# A minibinder against a Staphylococcus aminotransferase-fold enzyme

The target is an aminotransferase class I/II-fold pyridoxal phosphate-dependent enzyme from Staphylococcus.

Target sequence: MKVVRKRDDLRSALHTNTKRLREKLKANGIEVLKDSTTHILPVIIGDSQKCKEAAKMLFETFNIYVQAINAPTVKKGTERFRINVTPNHTAEQIDLLVSSIVFVFDQLNIKRSVLVK

Starting binder: SLSIKELFEKMLKEAIEEAGYSEEVLEEMRKEREKVDLDEVKDPVSFPTVLGTIVINAEKKALGLSKKETKEAIKREIRRALRIYKKLIRAMNQ

The two are predicted to dock like this:
């Protein structure tokens, strides 16, 4: 019931939250790259202008901050968000994040895979 | 307790009361609302974007919004819908 148990609960919550976010983004046809750090999800946008505008819309409209990463930091055409998942995210917060990202993709005509479902 | 459909209708009513949309916008909102099938929704977390989209599409049709006006409408209407959603969810969880 000590510090060790609390850290194991946080690791489990982090894993659950990360899995939920990844799975729901993929179910909506949004490309998420694998990363050596499973708690930071790189969400592919593929266009520098759209990546900047999407990050701006998420912040100004939804009060959600994501880190937009563009060329030359990443290869042109692979522009992306980095989304940091925490143990403190609730399932509702993750689901709202997904619905917000889907809305932004559709408003900015960022392609989603329709074959995912 | 409220059903999923009752929650959405309460959100819509509160948005109308707060914003005071014109009759032309309200007519288009009714048409946009009819396109939405809430019976398929199991989780109301999408309701802010659903409501926002209804209003935004209605304003675009009724008022002929420019690109700039559409961007402002997106920000205004989604933020209103999110605030109303969070208020109602919080009240339900007391």
């Amino acid at each position: 019931m000590k510090v060790v148990r609390k850290r194991d609960d946080l690791r489990s919550a982090l894993h659950t939250n990360t899995k939920r976010l990844r799975e729901k983004l993929k179910a909506n046809g949004i490309e998420v790259l694998k990363d050596s750090t499973t708690h930071i999800l790189p969400v592919i946008i593929g266009d520098s202008q759209k990546c900047k505008e999407a990050a701006k819309m998420l912040f100004e409209t939804f009060n959600i901050y994501v880190q937009a990463i563009n060329a030359p930091t990443v290869k042109k055409g692979t522009e992306r968000f980095r989304i940091n998942v925490t143990p403190n995210h609730t399932a509702e917060q993750i689901d709202l994040l997904v619905s917000s990202i889907v809305f932004v993709f559709d408003q900015l005509n960022i392609k989603r895979s329709v074959l995912v479902k | 307790s409220l059903s999923i459909k009752e929650l959405f209708e309460k959100m819509l009513k509160e948005a109308i009361e707060e914003a005071g949309y014109s009759e032309e916008v309200l007519e288009e909102m009714r048409k946009e609302r009819e396109k939405v099938d809430l019976d398929e929704v199991k989780d109301p977390v999408s309701f802010p974007t659903v409501l926002g989209t209804i209003v935004i599409n209605a304003e675009k049709k009724a008022l002929g919004l420019s690109k700039k006006e559409t961007k402002e409408a997106i920000k205004r209407e989604i933020r209103r819908a999110l605030r109303i959603y969070k208020k109602l969810i919080r009240a339900m969880n007391q």

Every structure and binding effect described here is predicted by computation, not measured.

## 1. Phe47 to Leu

Phe47, in the binder's third helix, has no stable contact with the target. Relative to the starting design, changing it to Leu is predicted to favor complex formation, and this variant becomes the baseline.

Leu47 has no steady partner either, but the binder shifts. Its Asp43 leaves the like-charged target Asp95 and hydrogen-bonds to target Asn28, while its Thr49 trades target Phe62 for Val102 and the Phe103 backbone. The benefit is probably indirect, arising from this repositioning.

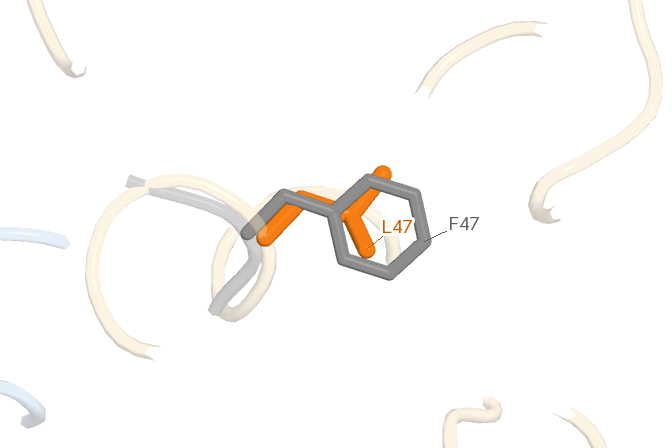
Phe47 to Leu, with the old binder laid onto the new pose, the old side chain gray and the new one orange; target residues, blue in close-ups, are too distant to appear. Each close-up shows one of several predicted models, with close polar atoms joined by dashes; some don't hold up in repeat predictions, and the text doesn't count them.

## 2. Ile78 to Tyr

Ile78, in the binder's fourth helix, rests against target Phe62 and Phe103. The binder bearing Tyr here falls far short of the baseline in the predictions.

Tyr78 keeps both partners and hydrogen-bonds to target Ser99 and Ser100, but binder Tyr85 loses target Leu96. The cost of accommodating a large ring seems to outweigh the added bonds.

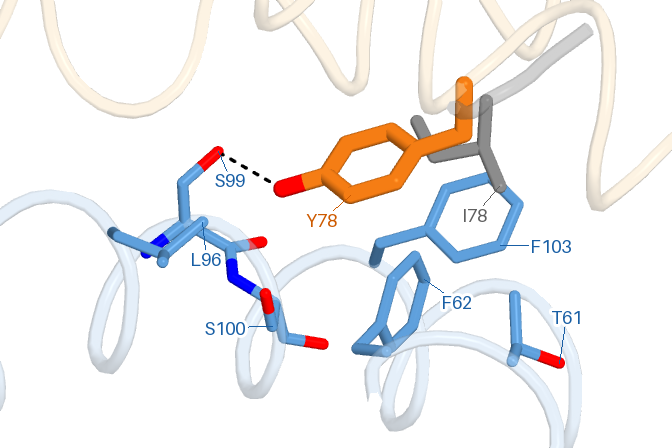
Ile78 to Tyr, with target Thr61, Phe62, Leu96, Ser99, Ser100 and Phe103.

## 3. Arg79 to Lys

Binder Arg79, in helix 4, lies against target Thr61 and hydrogen-bonds to the backbone of Glu60 and Thr61. Changing it to Lys weakens the predicted association, so Arg stays.

Lys79 only grazes Thr61. Since the charge is conserved, what likely matters is arginine's reach and its guanidinium group, which can bridge neighboring backbone carbonyls.

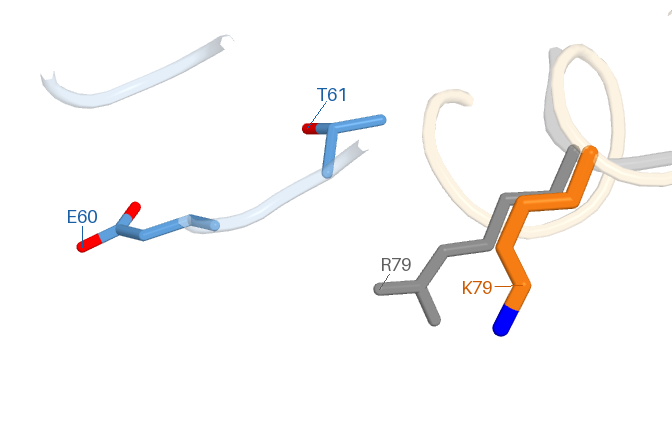
Arg79 to Lys, beside target Glu60 and Thr61.

## 4. Val41 to Glu

Val41 sits in a binder loop without a lasting target contact. In the calculations, Glu here strongly disfavors complex formation, and the baseline stands.

The variant cannot be placed reliably on the target, so contacts offer no explanation.

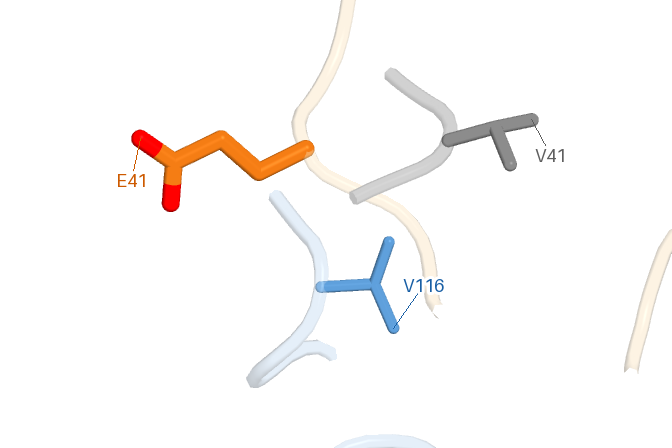
Val41 to Glu, with the variant laid onto the earlier pose near target Val116.

## 5. Ile78 to Phe

This step replaces binder Ile78, the neighbor of target Phe62 and Phe103, with a ring lacking tyrosine's hydroxyl. The variant is predicted to underperform the baseline by a wide margin.

Phe78 additionally reaches target Ser99 and Ser100, but binder Arg79, Leu82 and Tyr85 lose target Glu60, Phe62 and Leu96, respectively. Bulk here appears to unseat the rest of the helix.

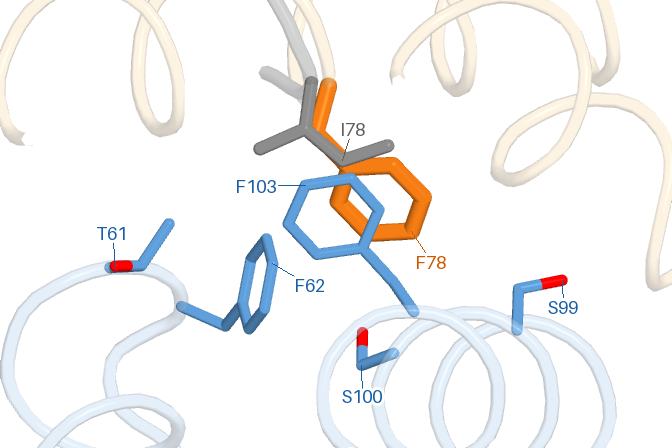
Ile78 to Phe, among target Thr61, Phe62, Ser99, Ser100 and Phe103.

## 6. Ile78 to Leu

Binder Ile78, still against target Phe62 and Phe103, is changed to its isomer. Leu greatly weakens the modelled association and is not kept.

Leu78 touches the same rings, yet the binder moves, and its Asp43 loses a salt bridge to target Lys24 and a hydrogen bond to Asn28. The site may be so cramped that different branching alone displaces distant contacts.

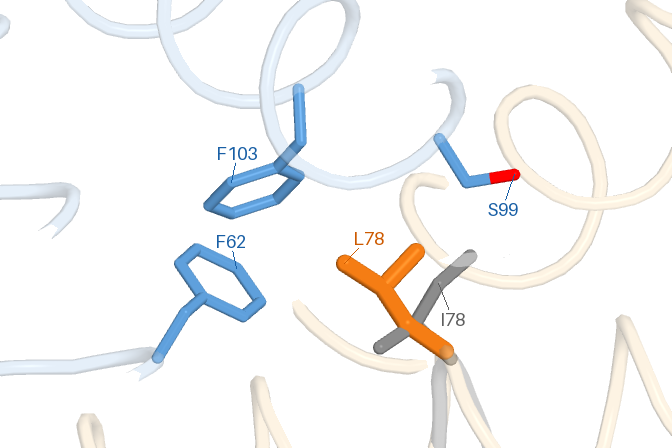
Ile78 to Leu, with the old binder laid onto the new pose beside target Phe62, Ser99 and Phe103.

## 7. Thr49 to Val

Binder Thr49, in helix 3, contacts target Val102, Phe103 and Asp106 and hydrogen-bonds to the Phe103 backbone. Relative to the baseline, Val is expected to disfavor complex formation, so Thr remains.

Val49 settles against target Phe62 and Phe103 in a shifted pose, bringing binder Asp43 back near target Asp95. Valine has nearly threonine's shape but no hydroxyl, suggesting that the hydrogen bond helps hold the binder in register.

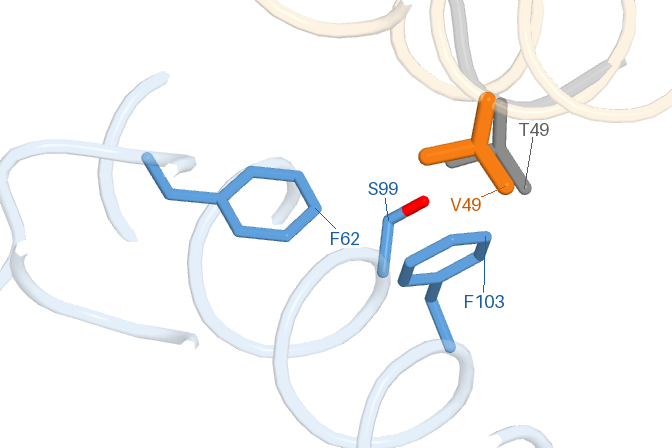
Thr49 to Val, with the old binder laid onto the new pose beside target Phe62, Ser99 and Phe103.

## 8. Glu40 to Ile

Glu40, in a binder loop, has no regular partner on the target. The binder bearing Ile underperforms the baseline in the predictions and is set aside.

Ile40 makes no stable contact either, although binder Tyr85 loses target Leu96. The cause is unclear; an exposed hydrophobic group may suit the loop poorly.

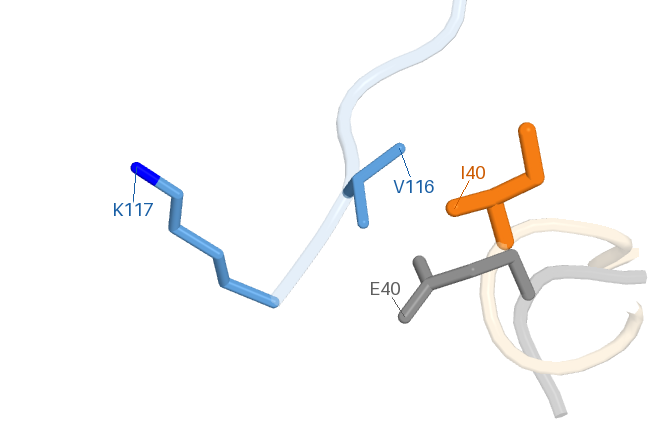
Glu40 to Ile, with target Val116 and Lys117.

## 9. Ser46 to Ala

Binder Ser46, in helix 3, brushes target Asn28 and Val102. Changing it to Ala strengthens the predicted association, and Ala46 joins Leu47 in the baseline.

Alanine makes the same faint contacts, so these do not explain the gain. Removing a hydroxyl with no hydrogen-bond partner on the target may make this surface easier to desolvate.

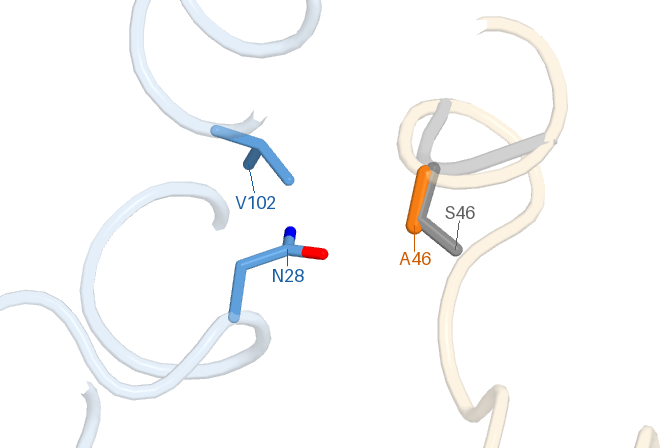
Ser46 to Ala, beside target Asn28 and Val102.

## 10. Ile78 to Gly

This change removes the side chain with which binder Ile78 meets target Phe62 and Phe103. Gly is predicted to favor complex formation and is carried forward.

Gly78 only skims target Thr61, Phe62 and Phe103, but contacts form around it. Binder Thr53 hydrogen-bonds to target Gln107, and binder Ile74 and Leu82 reach target Met57 and Leu96, respectively, although binder Lys86 loses target Glu92. Glycine usually costs helix stability, but here it probably lets the helix sit closer to the target.

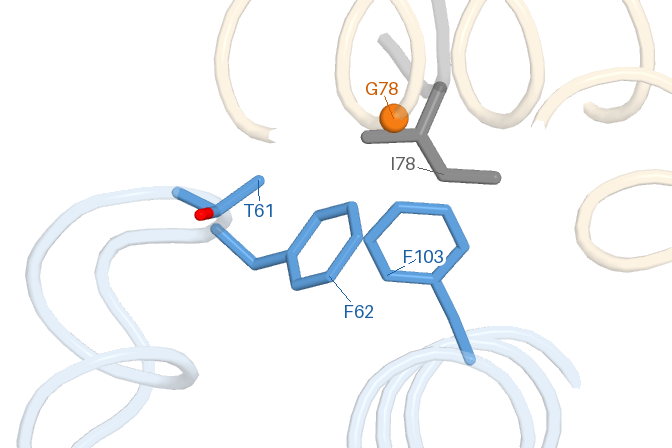
Ile78 to Gly, facing target Thr61, Phe62 and Phe103.

## 11. Leu82 to Gln

Binder Leu82, in helix 4, lies against target Phe62 and Leu96. The binder bearing Gln is predicted to perform much like the baseline, which keeps Leu.

Gln82 retains both partners and hydrogen-bonds to target Ser100. That bond may just repay the cost of burying a polar amide.

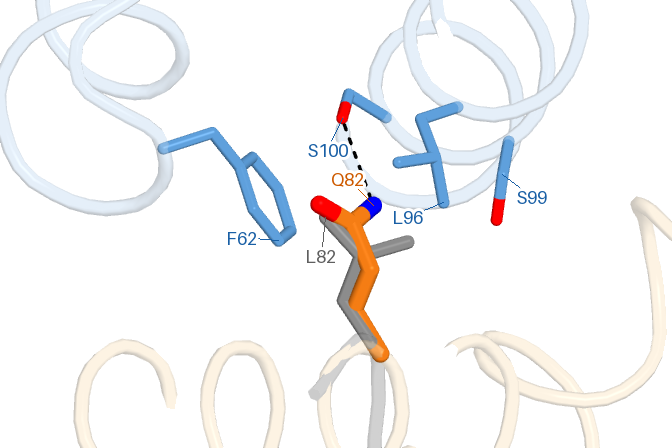
Leu82 to Gln, with target Phe62, Leu96, Ser99 and Ser100.

## 12. Ile74 to Met

Binder Ile74, also in helix 4, touches target Met57 and Phe103. Met leaves the computed association essentially unaltered and is not adopted.

Met74 leans on target Gln107 instead, apparently exchanging one packing arrangement for another of similar value.

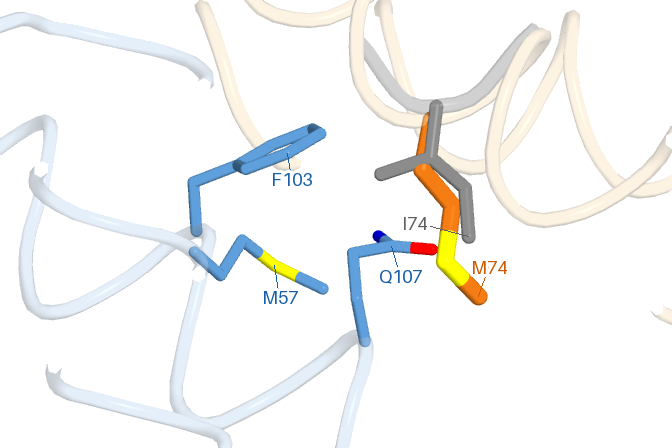
Ile74 to Met, with target Met57, Phe103 and Gln107.

## 13. Gly52 to Glu

Binder Gly52, in helix 3, makes glancing contact with target Phe103. In the model, Glu disfavors complex formation, so Gly is retained.

Glu52 hydrogen-bonds to target Ser99, but with the binder in a different pose. The baseline arrangement probably lacks room for a long, charged side chain.

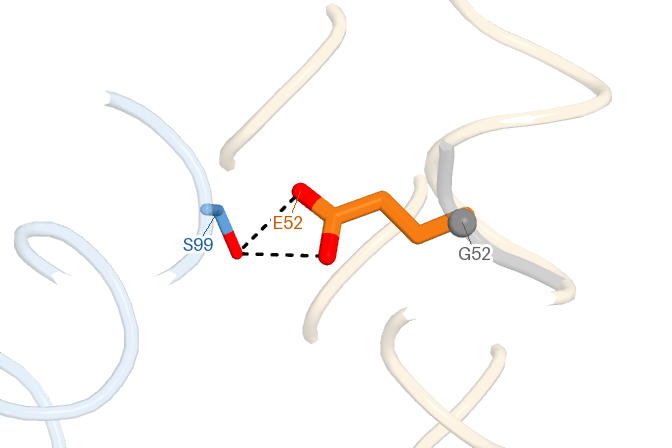
Gly52 to Glu, with the old binder laid onto the new pose beside target Ser99.

## 14. Tyr85 to Glu

Binder Tyr85, in helix 4, rests on target Leu96. The binder bearing Glu does far worse than the baseline in the predictions and is dropped.

Glu85 forms a salt bridge with target Lys24 but lies near the like-charged Asp95. The binder shifts, and its Asp43 loses target Lys24 and Asn28. The new carboxylate seems to compete for an existing partner while giving up hydrophobic packing.

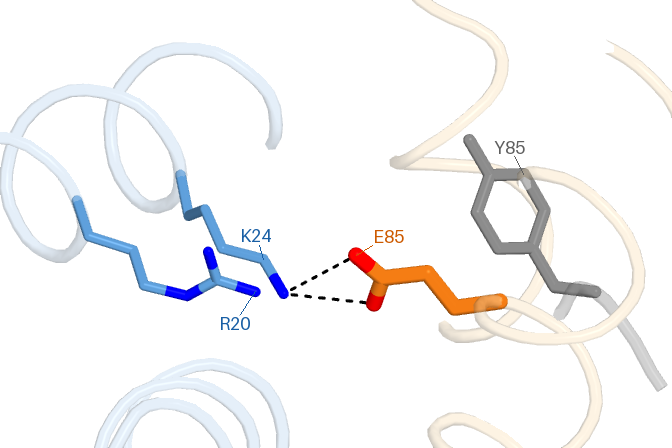
Tyr85 to Glu, with the old binder laid onto the new pose near target Arg20 and Lys24.

## 15. Lys75 to Glu

Binder Lys75, in helix 4, runs alongside target Glu60 and Thr61. Reversing its charge does not appreciably alter the predicted association, and Lys stays.

Glu75 still touches Thr61 but puts a negative charge near Glu60. A new salt bridge from binder Lys71 to target Glu60 may offset the repulsion.

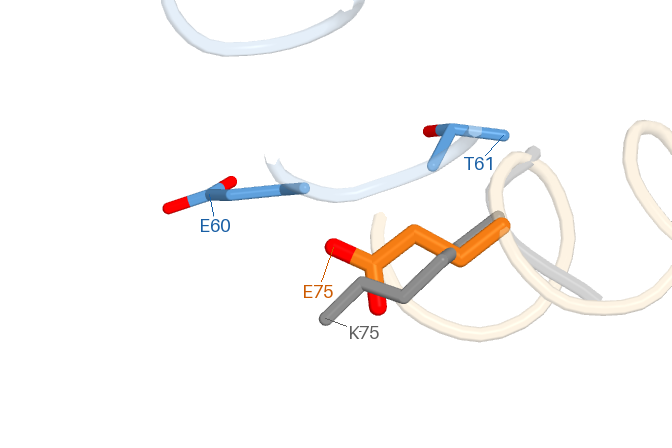
Lys75 to Glu, beside target Glu60 and Thr61.

## 16. Ala46 to Gly

Binder Ala46 now lightly touches target Asn28. Gly is expected to leave complex formation about the same, and the baseline keeps Ala.

Gly46 has no persistent target contact. The methyl group seems dispensable, consistent with the gain in step 9 coming from removal of serine's hydroxyl.

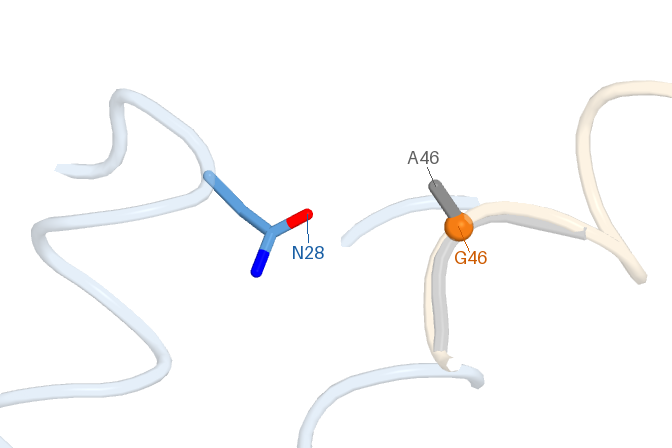
Ala46 to Gly, near target Asn28.

## 17. Asp43 to Trp

From a binder loop, Asp43 forms a salt bridge with target Lys24 and a hydrogen bond with Asn28. The binder bearing Trp is predicted to underperform the baseline greatly, so Asp remains.

Trp43 scarcely reaches target Lys24 and Ala27, and binder Thr49, Lys75 and Leu82 each lose some packing. The small carboxylate likely provides an anchor that a bulky, neutral ring cannot replace.

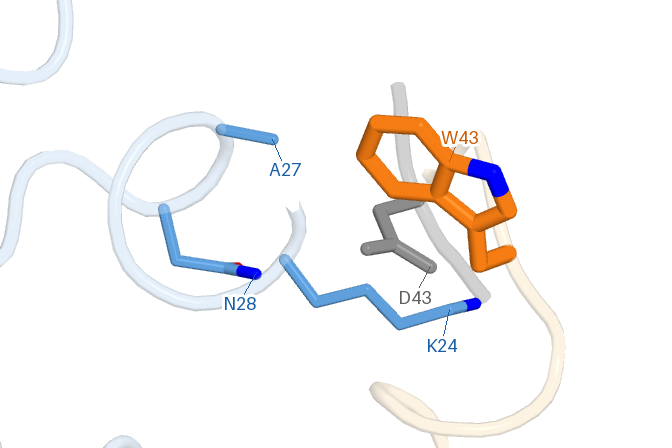
Asp43 to Trp, with target Lys24, Ala27 and Asn28.

## 18. Gly78 to Val

Binder Gly78 lies just within reach of target Thr61, Phe62 and Phe103. Relative to the baseline, Val sharply weakens the computed association, and Gly is kept.

Val78 presses against both aromatic rings, but binder Val45, Thr53 and Ile74 lose contacts with target Ser99, Gln107 and Met57, respectively. Even a modest branched side chain appears to prop the surfaces apart.

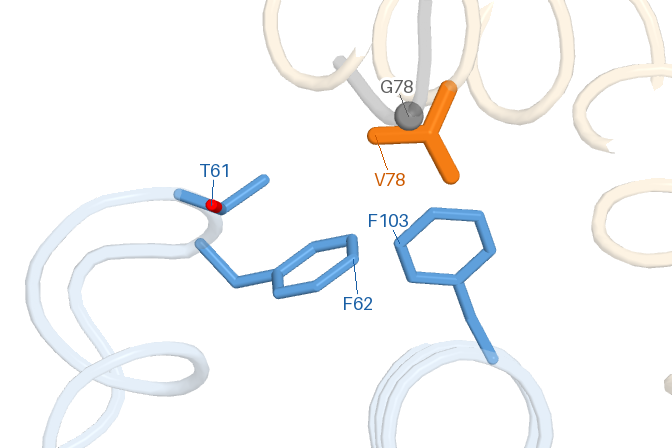
Gly78 to Val, facing target Thr61, Phe62 and Phe103.

## What the target wants from a binder

The best design of the series carries Phe47 to Leu, Ser46 to Ala and Ile78 to Gly. It is predicted to be far better than the starting binder, and its interface is modelled with confidence.

Final binder: SLSIKELFEKMLKEAIEEAGYSEEVLEEMRKEREKVDLDEVKDPVALPTVLGTIVINAEKKALGLSKKETKEAIKREGRRALRIYKKLIRAMNQ

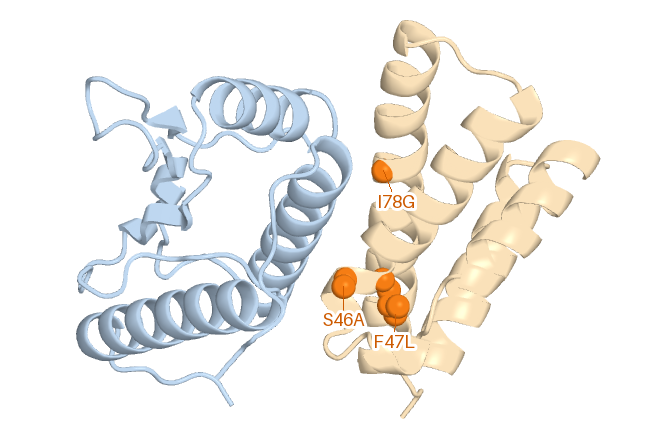
The final complex, with the target pale blue, the binder pale orange and the side chains that differ from the start as orange spheres.

The predictions favor helices that lie closely over the target's hydrophobic patch of Met57, Phe62, Leu96 and Phe103. Binder Ile56, Ile74, Leu82 and Tyr85 supply nonpolar packing, while glycine does best among the residues tried at 52 and 78. Position 46 prefers Ala or Gly to Ser, and position 47 prefers Leu to Phe.

Around this patch, the favored polar anchors are a carboxylate at binder position 43 for target Lys24 and Asn28, threonine at 49 for the target's Phe103 backbone, and arginine at 79 for its Glu60 and Thr61 backbone. Binder Val45, Thr53 and Arg90 also engage target Ser99, Gln107 and Glu92, respectively, although, like Ile56, they are not varied. The binder tolerates Met74, Glu75 or Gln82 without predicted gain.

The predictions disfavor branched or aromatic side chains at binder position 78, glutamate at 41, 52 or 85, isoleucine at 40, and loss of the polar anchors. On this surface, a new local contact is seldom expected to pay if it disturbs the seating of the whole binder.